# Shaping a minibinder for a BCE-2095-like domain

The target is a BCE-2095-like N-terminal domain-containing protein from Candidatus Omnitrophota, possibly just one domain of it. Its binding site is largely helical, with adjoining loops, and mixes hydrophobic and charged side chains.

Target sequence: MENKKEEITFYEELIKDNPDFIQALIVLAELYTHNGLYEKGLKIDKRLSEIKPYDPIVHYNLACSFSLTGNLDDSLRALKKAVLLGYGDFEYILEDEDLSNLRRTDDFKTLFSKLERVR

Starting binder, 63 residues with two helices facing the target: MSDESKKKEILEKILASARRAYERQVKGAEKNSKSEEEAERRIREAEEFLEMVKKGIEKVAKE

A model of the two together, with the target as the first chain:
């Protein structure tokens, strides 16, 4: 709550001095998302995908940020990339509240039915 | 509660949160890494993160 804004400021200052420090960027994105600052979280997740373009978790988190901001075509594209790169926790894809907007789409249902056949 | 006491409390909460994240990263590296080299790299990254947070706390404490 109020302490979370001060924590956000702390990590924002930390990142100014260390702009590509992956773990600090991950923490800050999570803080933004937890506090409803979804567009700021998305900006960081896009940056992480540029720094680590072959990391399946980075693309999974990007899909979450796109879902939270209503960019559902981009969300699906990022999720497909995460799976292509090796993301395999299909049960969590169904449970993650950050993907709830994406899960309501027909395109997601089609993708997920294909993933279940290859498990 | 003085401004210095409030600042100290906030910094202690930030450190506590960072230590918990560090511990999770170390446990994950030990449990889920495909190789000892990968586990060591992930633990070193977690250590670097915790050190950077500590330096940031020290900087803010001096302000």
């Amino acid at each position: 709550m109020e302490n979370k804004k001060e924590e956000i400021t702390f990590y924002e200052e930390l990142i100014k001095d260390n702009p590509d420090f992956i773990q600090a960027l991950i923490v800050l994105a999570e803080l933004y998302t937890h506090n409803g600052l979804y567009e700021k979280g998305l900006k960081i997740d896009k940056r992480l995908s540029e720094i680590k373009p072959y990391d399946p978790i980075v693309h999974y988190n990007l899909a979450c940020s796109f879902s939270l901001t209503g960019n559902l075509d981009d969300s699906l594209r990022a999720l497909k990339k995460a799976v292509l790169l090796g993301y395999g926790d299909f049960e969590y894809i169904l449970e993650d509240e950050d993907l709830s907007n994406l899960r309501r789409t027909d395109d997601f249902k089609t993708l997920f039915s294909k993933l279940e056949r290859v498990r | 509660m003085s401004d210095e006491s409030k600042k100290k409390e906030i910094l202690e909460k930030i450190l506590a949160s960072a230590r918990r994240a560090y511990e999770r990263q170390v446990k994950g590296a030990e449990k889920n890494s495909k190789s000892e080299e990968e586990a060591e790299r992930r633990i070193r990254e977690a250590e670097e993160f915790l050190e950077m947070v500590k330096k940031g706390i020290e900087k803010v404490a001096k302000e």

All structures and binding changes here are computed predictions, unconfirmed by experiment. Each trial changes the binder and is compared with the current lead, initially the starting design.

## The loop and the two helices

Trial 1. Loop residue Lys34 has no lasting target contact. What does Lys34 to Arg do?

Result: Predicted affinity is essentially unchanged, and the lead stays. Arginine keeps the charge and only grazes target Leu85.

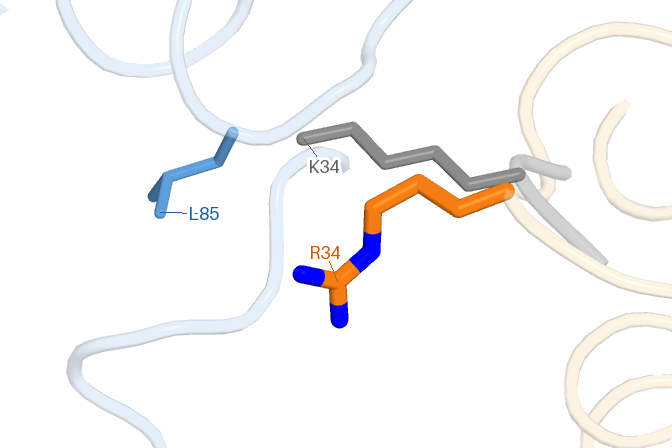
Lys34 to Arg near target Leu85, with the old binder overlaid on the new pose; close-ups show old side chains gray, new ones orange and target residues blue. Dashes in these pictures mark polar contacts in a single prediction; a bond that most other predictions lack is treated as absent in the text.

Trial 2. Ile10 rests on target Glu6, Ile14 on Glu7 and Phe10, and Glu48 on Phe21. How do Ile10 to Gln, Ile14 to Val and Glu48 to Arg fare together?

Result: Predicted affinity falls, so none is kept. Gln10 hydrogen-bonds to target Glu6, but Val14 loses Glu7 and Arg48 hardly reaches Phe21. Lost packing may outweigh the new bond, though no single change can be blamed.

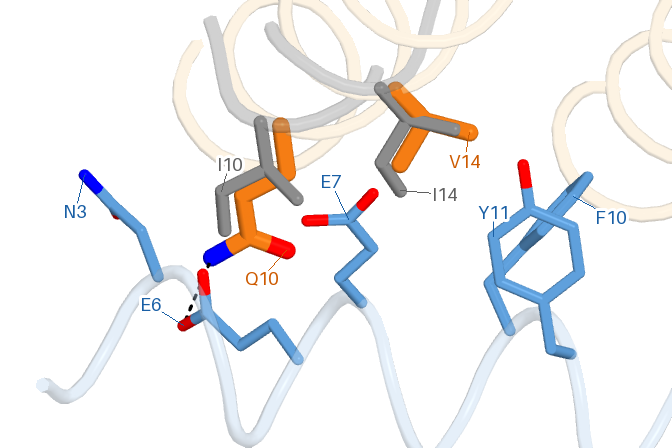
Ile10 to Gln and Ile14 to Val, with target Glu6, Glu7 and Phe10.

Trial 3. On helix 2, Phe49 lies against target Tyr11, Phe21, Gln23, Ala24 and Val27. What follows from Phe49 to Met?

Result: The variant is expected to be a much weaker binder and is dropped. It cannot be placed reliably on the target. Flexible methionine may be a poor substitute for a flat ring in this mostly hydrophobic patch.

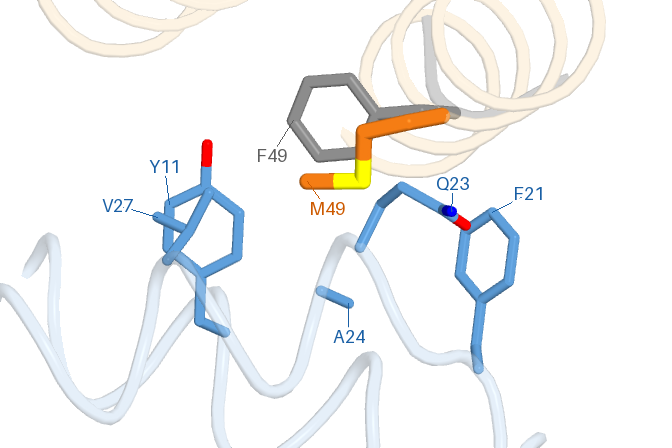
Phe49 to Met, with target Tyr11, Phe21 and Val27.

## Helix 1 and its neighbors

Trial 4. Ala21 and Lys27 make no consistent contact, while Gly56 on helix 2 brushes target Phe10. What comes of combining Ala21 to Val, Lys27 to Arg and Gly56 to Ala?

Result: Predicted affinity rises, and all three enter the lead. In a shifted pose, Val21 meets target Val27 and Glu30, Arg27 forms a salt bridge with Asp89 and leans on Tyr92, and Ala56 touches Phe10. Any of these could contribute.

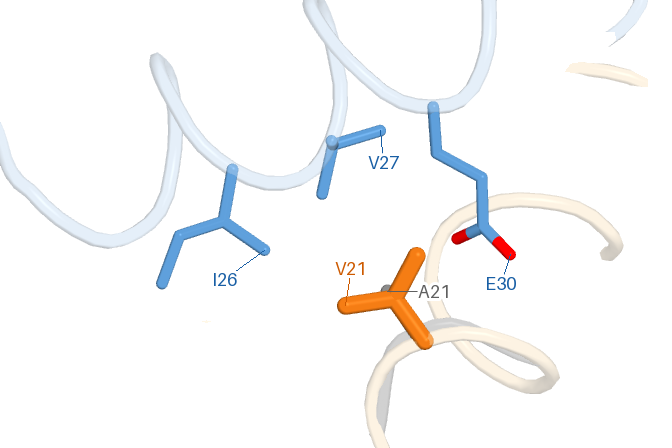
Ala21 to Val beside target Ile26, Val27 and Glu30, old binder overlaid.

Trial 5. Ile10 now touches target Asn3 and Glu6. What is the effect of Ile10 to Val?

Result: The predicted effect is positive, and Val10 is carried forward. Its partners are the same, so contacts do not explain the gain. A smaller side chain may fit this polar edge more easily.

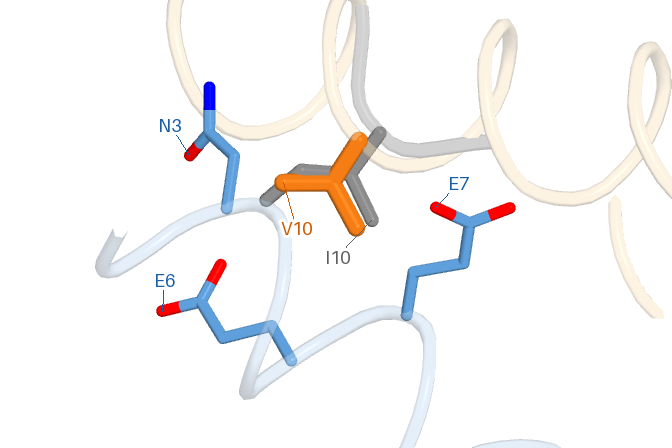
Ile10 to Val, with target Asn3, Glu6 and Glu7.

Trial 6. Arg20 forms a salt bridge with target Glu30 and lies against His34. How does Arg20 to Glu fare?

Result: Predicted affinity falls sharply, and Arg20 stays. Glu20 holds neither partner, and contacts earlier in helix 1 disappear too. The reversed charge probably replaces attraction to target Glu30 with repulsion.

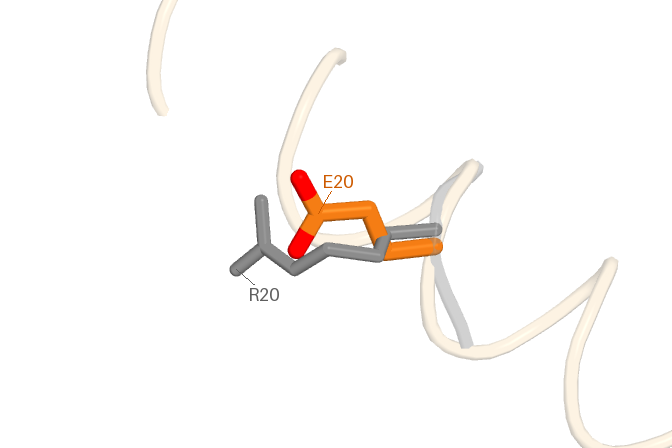
Arg20 to Glu, with the old binder overlaid on the new pose.

Trial 7. Arg20 pairs with target Glu30, Ala39 has no regular partner, and Met52 contacts target Leu14 and Phe21. What about Arg20 to Glu, Ala39 to Arg and Met52 to Ala together?

Result: The predicted effect is negative, and the set is discarded. The pose moves, Glu20 and Arg39 find no stable partners, and Ala52 keeps only target Phe21. The charge reversal is a likely cause, but the other changes cannot be judged separately.

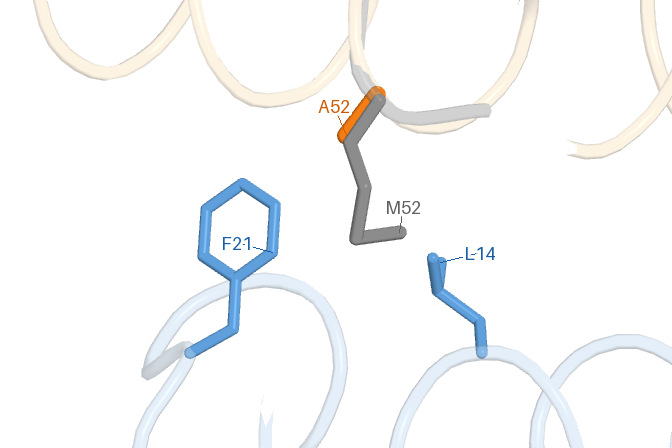
Met52 to Ala beside target Leu14 and Phe21, old binder overlaid.

Trial 8. Asn32 sits against target Ile57 and Tyr87 and hydrogen-bonds to the backbone of Gly88 and Asp89. What does Asn32 to Ser do?

Result: Predicted affinity falls steeply, so the lead keeps Asn32. Serine leaves the target loop and only skims Pro56. In this design, the longer amide seems needed to hold the loop.

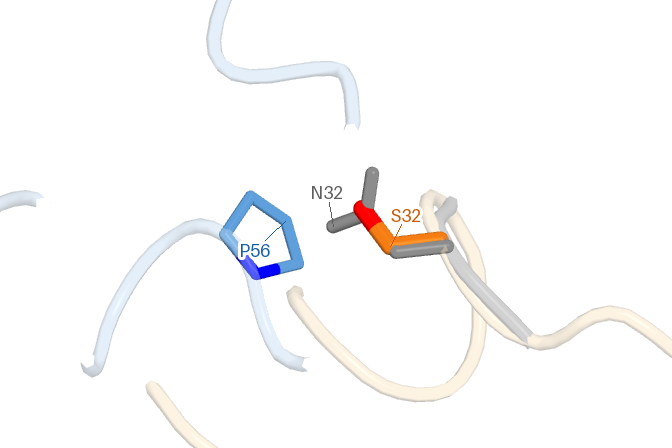
Asn32 to Ser near target Pro56, old binder overlaid.

Trial 9. Val10 contacts target Asn3 and Glu6. What happens with Val10 to Leu?

Result: This is expected to be a weaker binder, and valine remains. Leucine adds target Glu7 to its partners, so more contact need not help. As with isoleucine, extra hydrophobic bulk may suit these polar neighbors poorly.

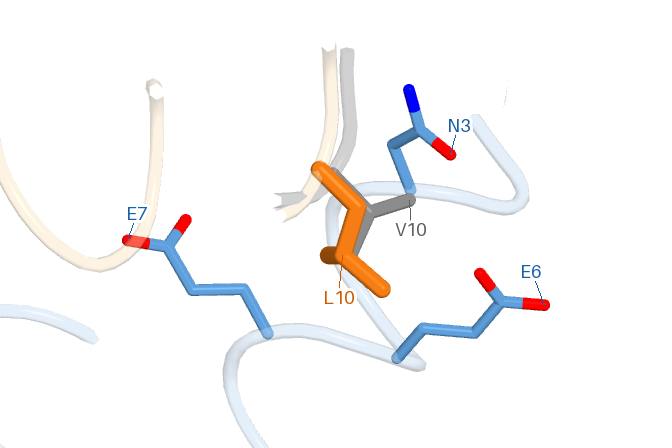
Val10 to Leu, with target Asn3, Glu6 and Glu7.

## Helix 2 opposite target Gln23

Trial 10. Ala46 only just reaches target Gln23. What does Ala46 to Val do?

Result: The predicted effect is neutral, and the change is not adopted. Valine's contact is equally faint, suggesting little to gain from its added bulk.

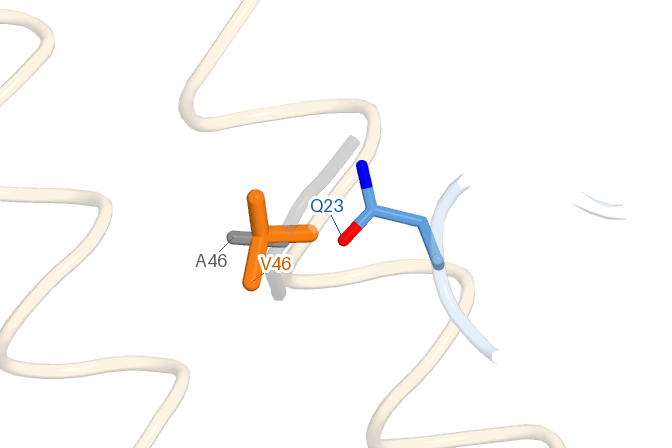
Ala46 to Val near target Gln23.

Trial 11. Phe49 now contacts target Tyr11, Leu14, Phe21, Gln23, Ala24 and Val27. How does Phe49 to Ser fare?

Result: The predicted effect is strongly negative, and Phe49 stays. Serine retains only target Gln23. A small polar group probably leaves the hydrophobic patch uncovered.

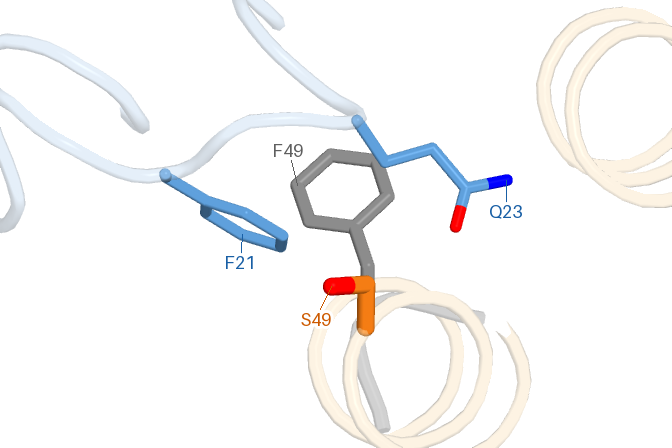
Phe49 to Ser beside target Phe21 and Gln23, old binder overlaid.

## The middle and end of helix 1

Trial 12. Gly28 makes a glancing contact with target Ile57. What follows from Gly28 to Asn?

Result: The variant is expected to be a stronger binder and becomes the current lead. Asn28 settles against target Ile57, plausibly filling space that glycine leaves empty. Predicted affinity rises even though binder Arg24 loses its salt bridge to target Glu30.

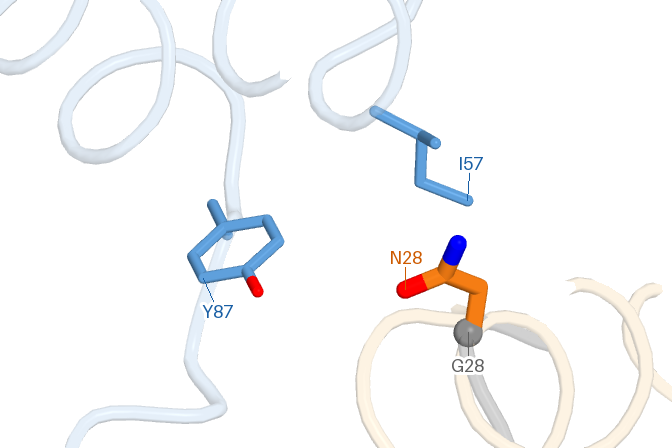
Gly28 to Asn, with target Ile57 and Tyr87.

Trial 13. Asn32 still contacts target Ile57, Tyr87 and the Gly88 and Asp89 backbone. What does Asn32 to Ser do with Asn28 present?

Result: Predicted affinity holds about level, and the lead retains Asn32. This time serine keeps target Tyr87 and the hydrogen bond to Gly88. Asn28, the only difference from trial 8, probably steadies this end of the helix. A change's effect can depend on its neighbors.

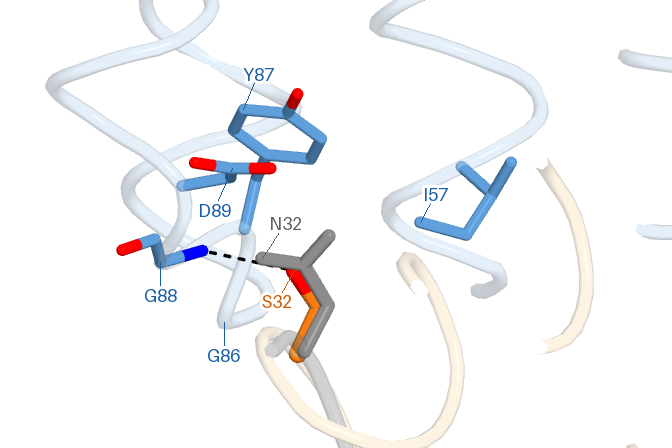
Asn32 to Ser, with target Ile57, Tyr87, Gly88 and Asp89.

Trial 14. Ser17 hydrogen-bonds to target Glu7. What is the effect of Ser17 to Ala?

Result: Predicted affinity rises, and Ala17 joins the lead. The hydrogen bond gives way to packing against target Leu31. Alanine favors helices and has no hydroxyl to strip of water, which may more than repay the lost bond.

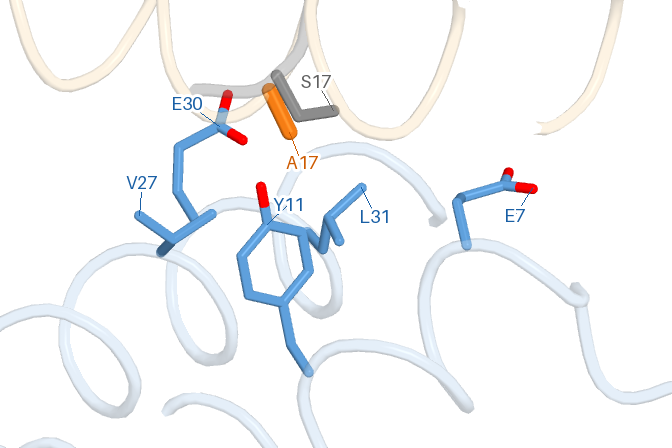
Ser17 to Ala, with target Glu7, Val27 and Leu31.

## The aromatic patch and the target loop

Trial 15. Ala56 now touches target Phe10 only lightly. How does Ala56 to Arg fare?

Result: Predicted affinity barely moves, so Ala56 stays. Arginine lies against target Phe10, but ordering such a flexible side chain may offset the contact.

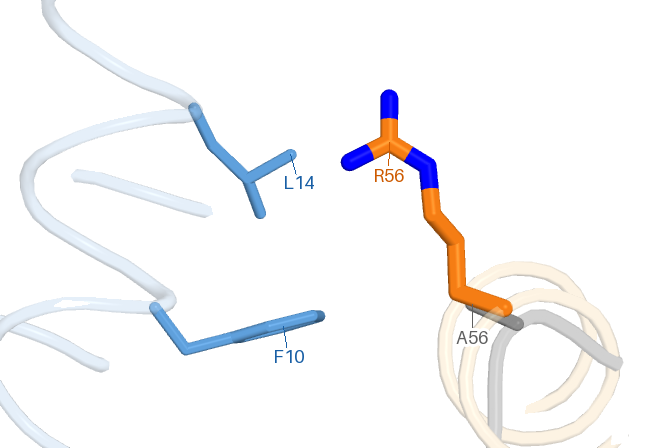
Ala56 to Arg, with target Phe10 and Leu14.

Trial 16. Phe49 covers target Tyr11, Phe21, Gln23, Ala24 and Val27. What comes of Phe49 to Trp?

Result: The predicted effect is negative, and phenylalanine is retained. Tryptophan loses target Tyr11 and Ala24, while binder Met52 loses Phe21. The larger ring probably fits less well, though it costs less than methionine or serine did in earlier leads.

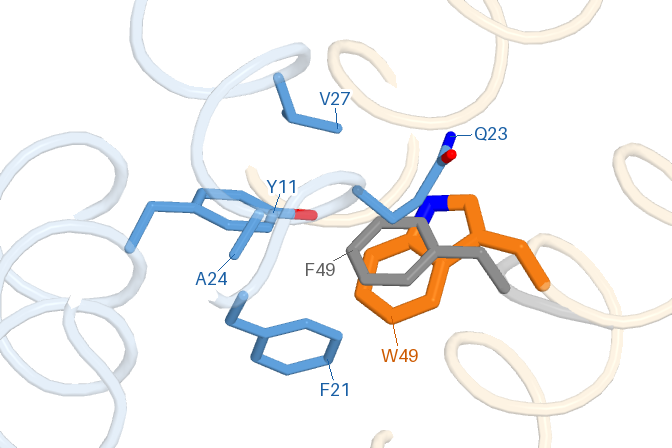
Phe49 to Trp, with target Tyr11, Phe21, Ala24 and Val27.

Trial 17. Ile14 contacts target Glu7, Phe10 and Tyr11, with a backbone hydrogen bond to Tyr11. What does Ile14 to Val do alone?

Result: Predicted affinity is about the same, and Ile14 stays. Valine preserves all these contacts, so the extra carbon appears dispensable in this lead.

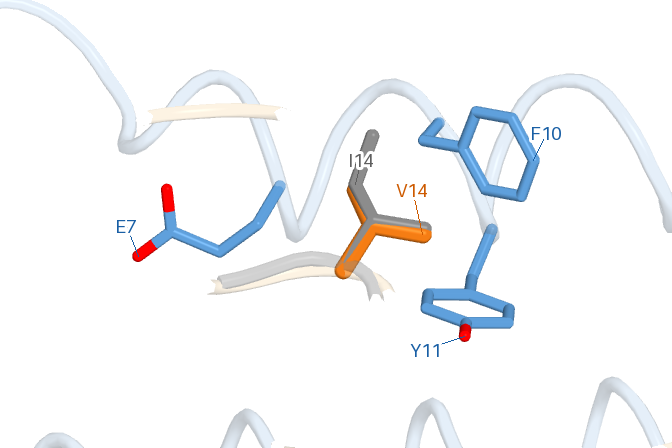
Ile14 to Val, with target Glu7, Phe10 and Tyr11.

Trial 18. Asn32 rests on target Ile57 and Tyr87 and bonds to the Gly88 and Asp89 backbone. What happens with Asn32 to Thr?

Result: Predicted affinity falls heavily, and the change is rejected. Threonine keeps only target Ile57. Since serine is tolerated alongside Asn28, threonine's branch may obstruct the approach to the loop, although this lead also differs by Ala17.

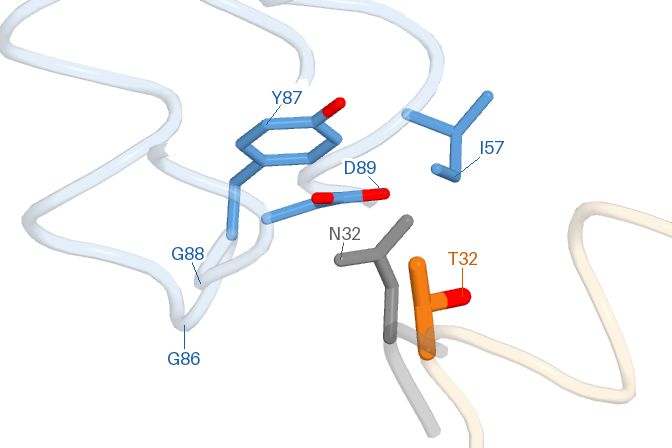
Asn32 to Thr, with target Ile57, Tyr87, Gly88 and Asp89.

## The whole interface

The best design is the lead from trial 14, carrying Val10, Ala17, Val21, Arg27, Asn28 and Ala56. It is expected to be a much stronger binder than the start, and its interface is predicted with confidence.

Final binder: MSDESKKKEVLEKILAAARRVYERQVRNAEKNSKSEEEAERRIREAEEFLEMVKKAIEKVAKE

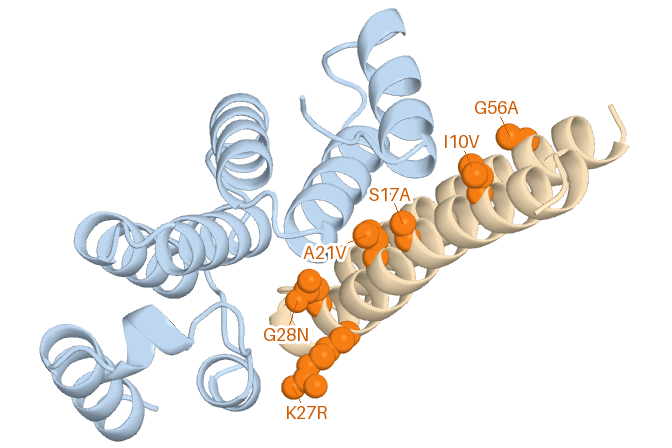
The final complex, with the target pale blue, the binder pale orange and side chains that differ from the start as orange spheres.

The predictions favor three anchors on the binder: Phe49 on the hydrophobic patch around target Tyr11, Phe21 and Val27, positively charged Arg20 opposite target Glu30, and Asn32 bonding to the target loop backbone at Gly88 and Asp89.

Around these, they favor compact Val10 at the polar edge, Ala17 against target Leu31 and Asn28 against target Ile57. Binder position 14 accepts isoleucine or valine. Val21, Arg27 and Ala56 are favored as a group, with no individual credit established.

They argue against methionine, serine or tryptophan at binder position 49, glutamate at 20, leucine at 10, and threonine at 32, where serine is tolerated only with Asn28 present. The larger side chains tried at 34 and 46, and arginine at 56, bring no predicted gain.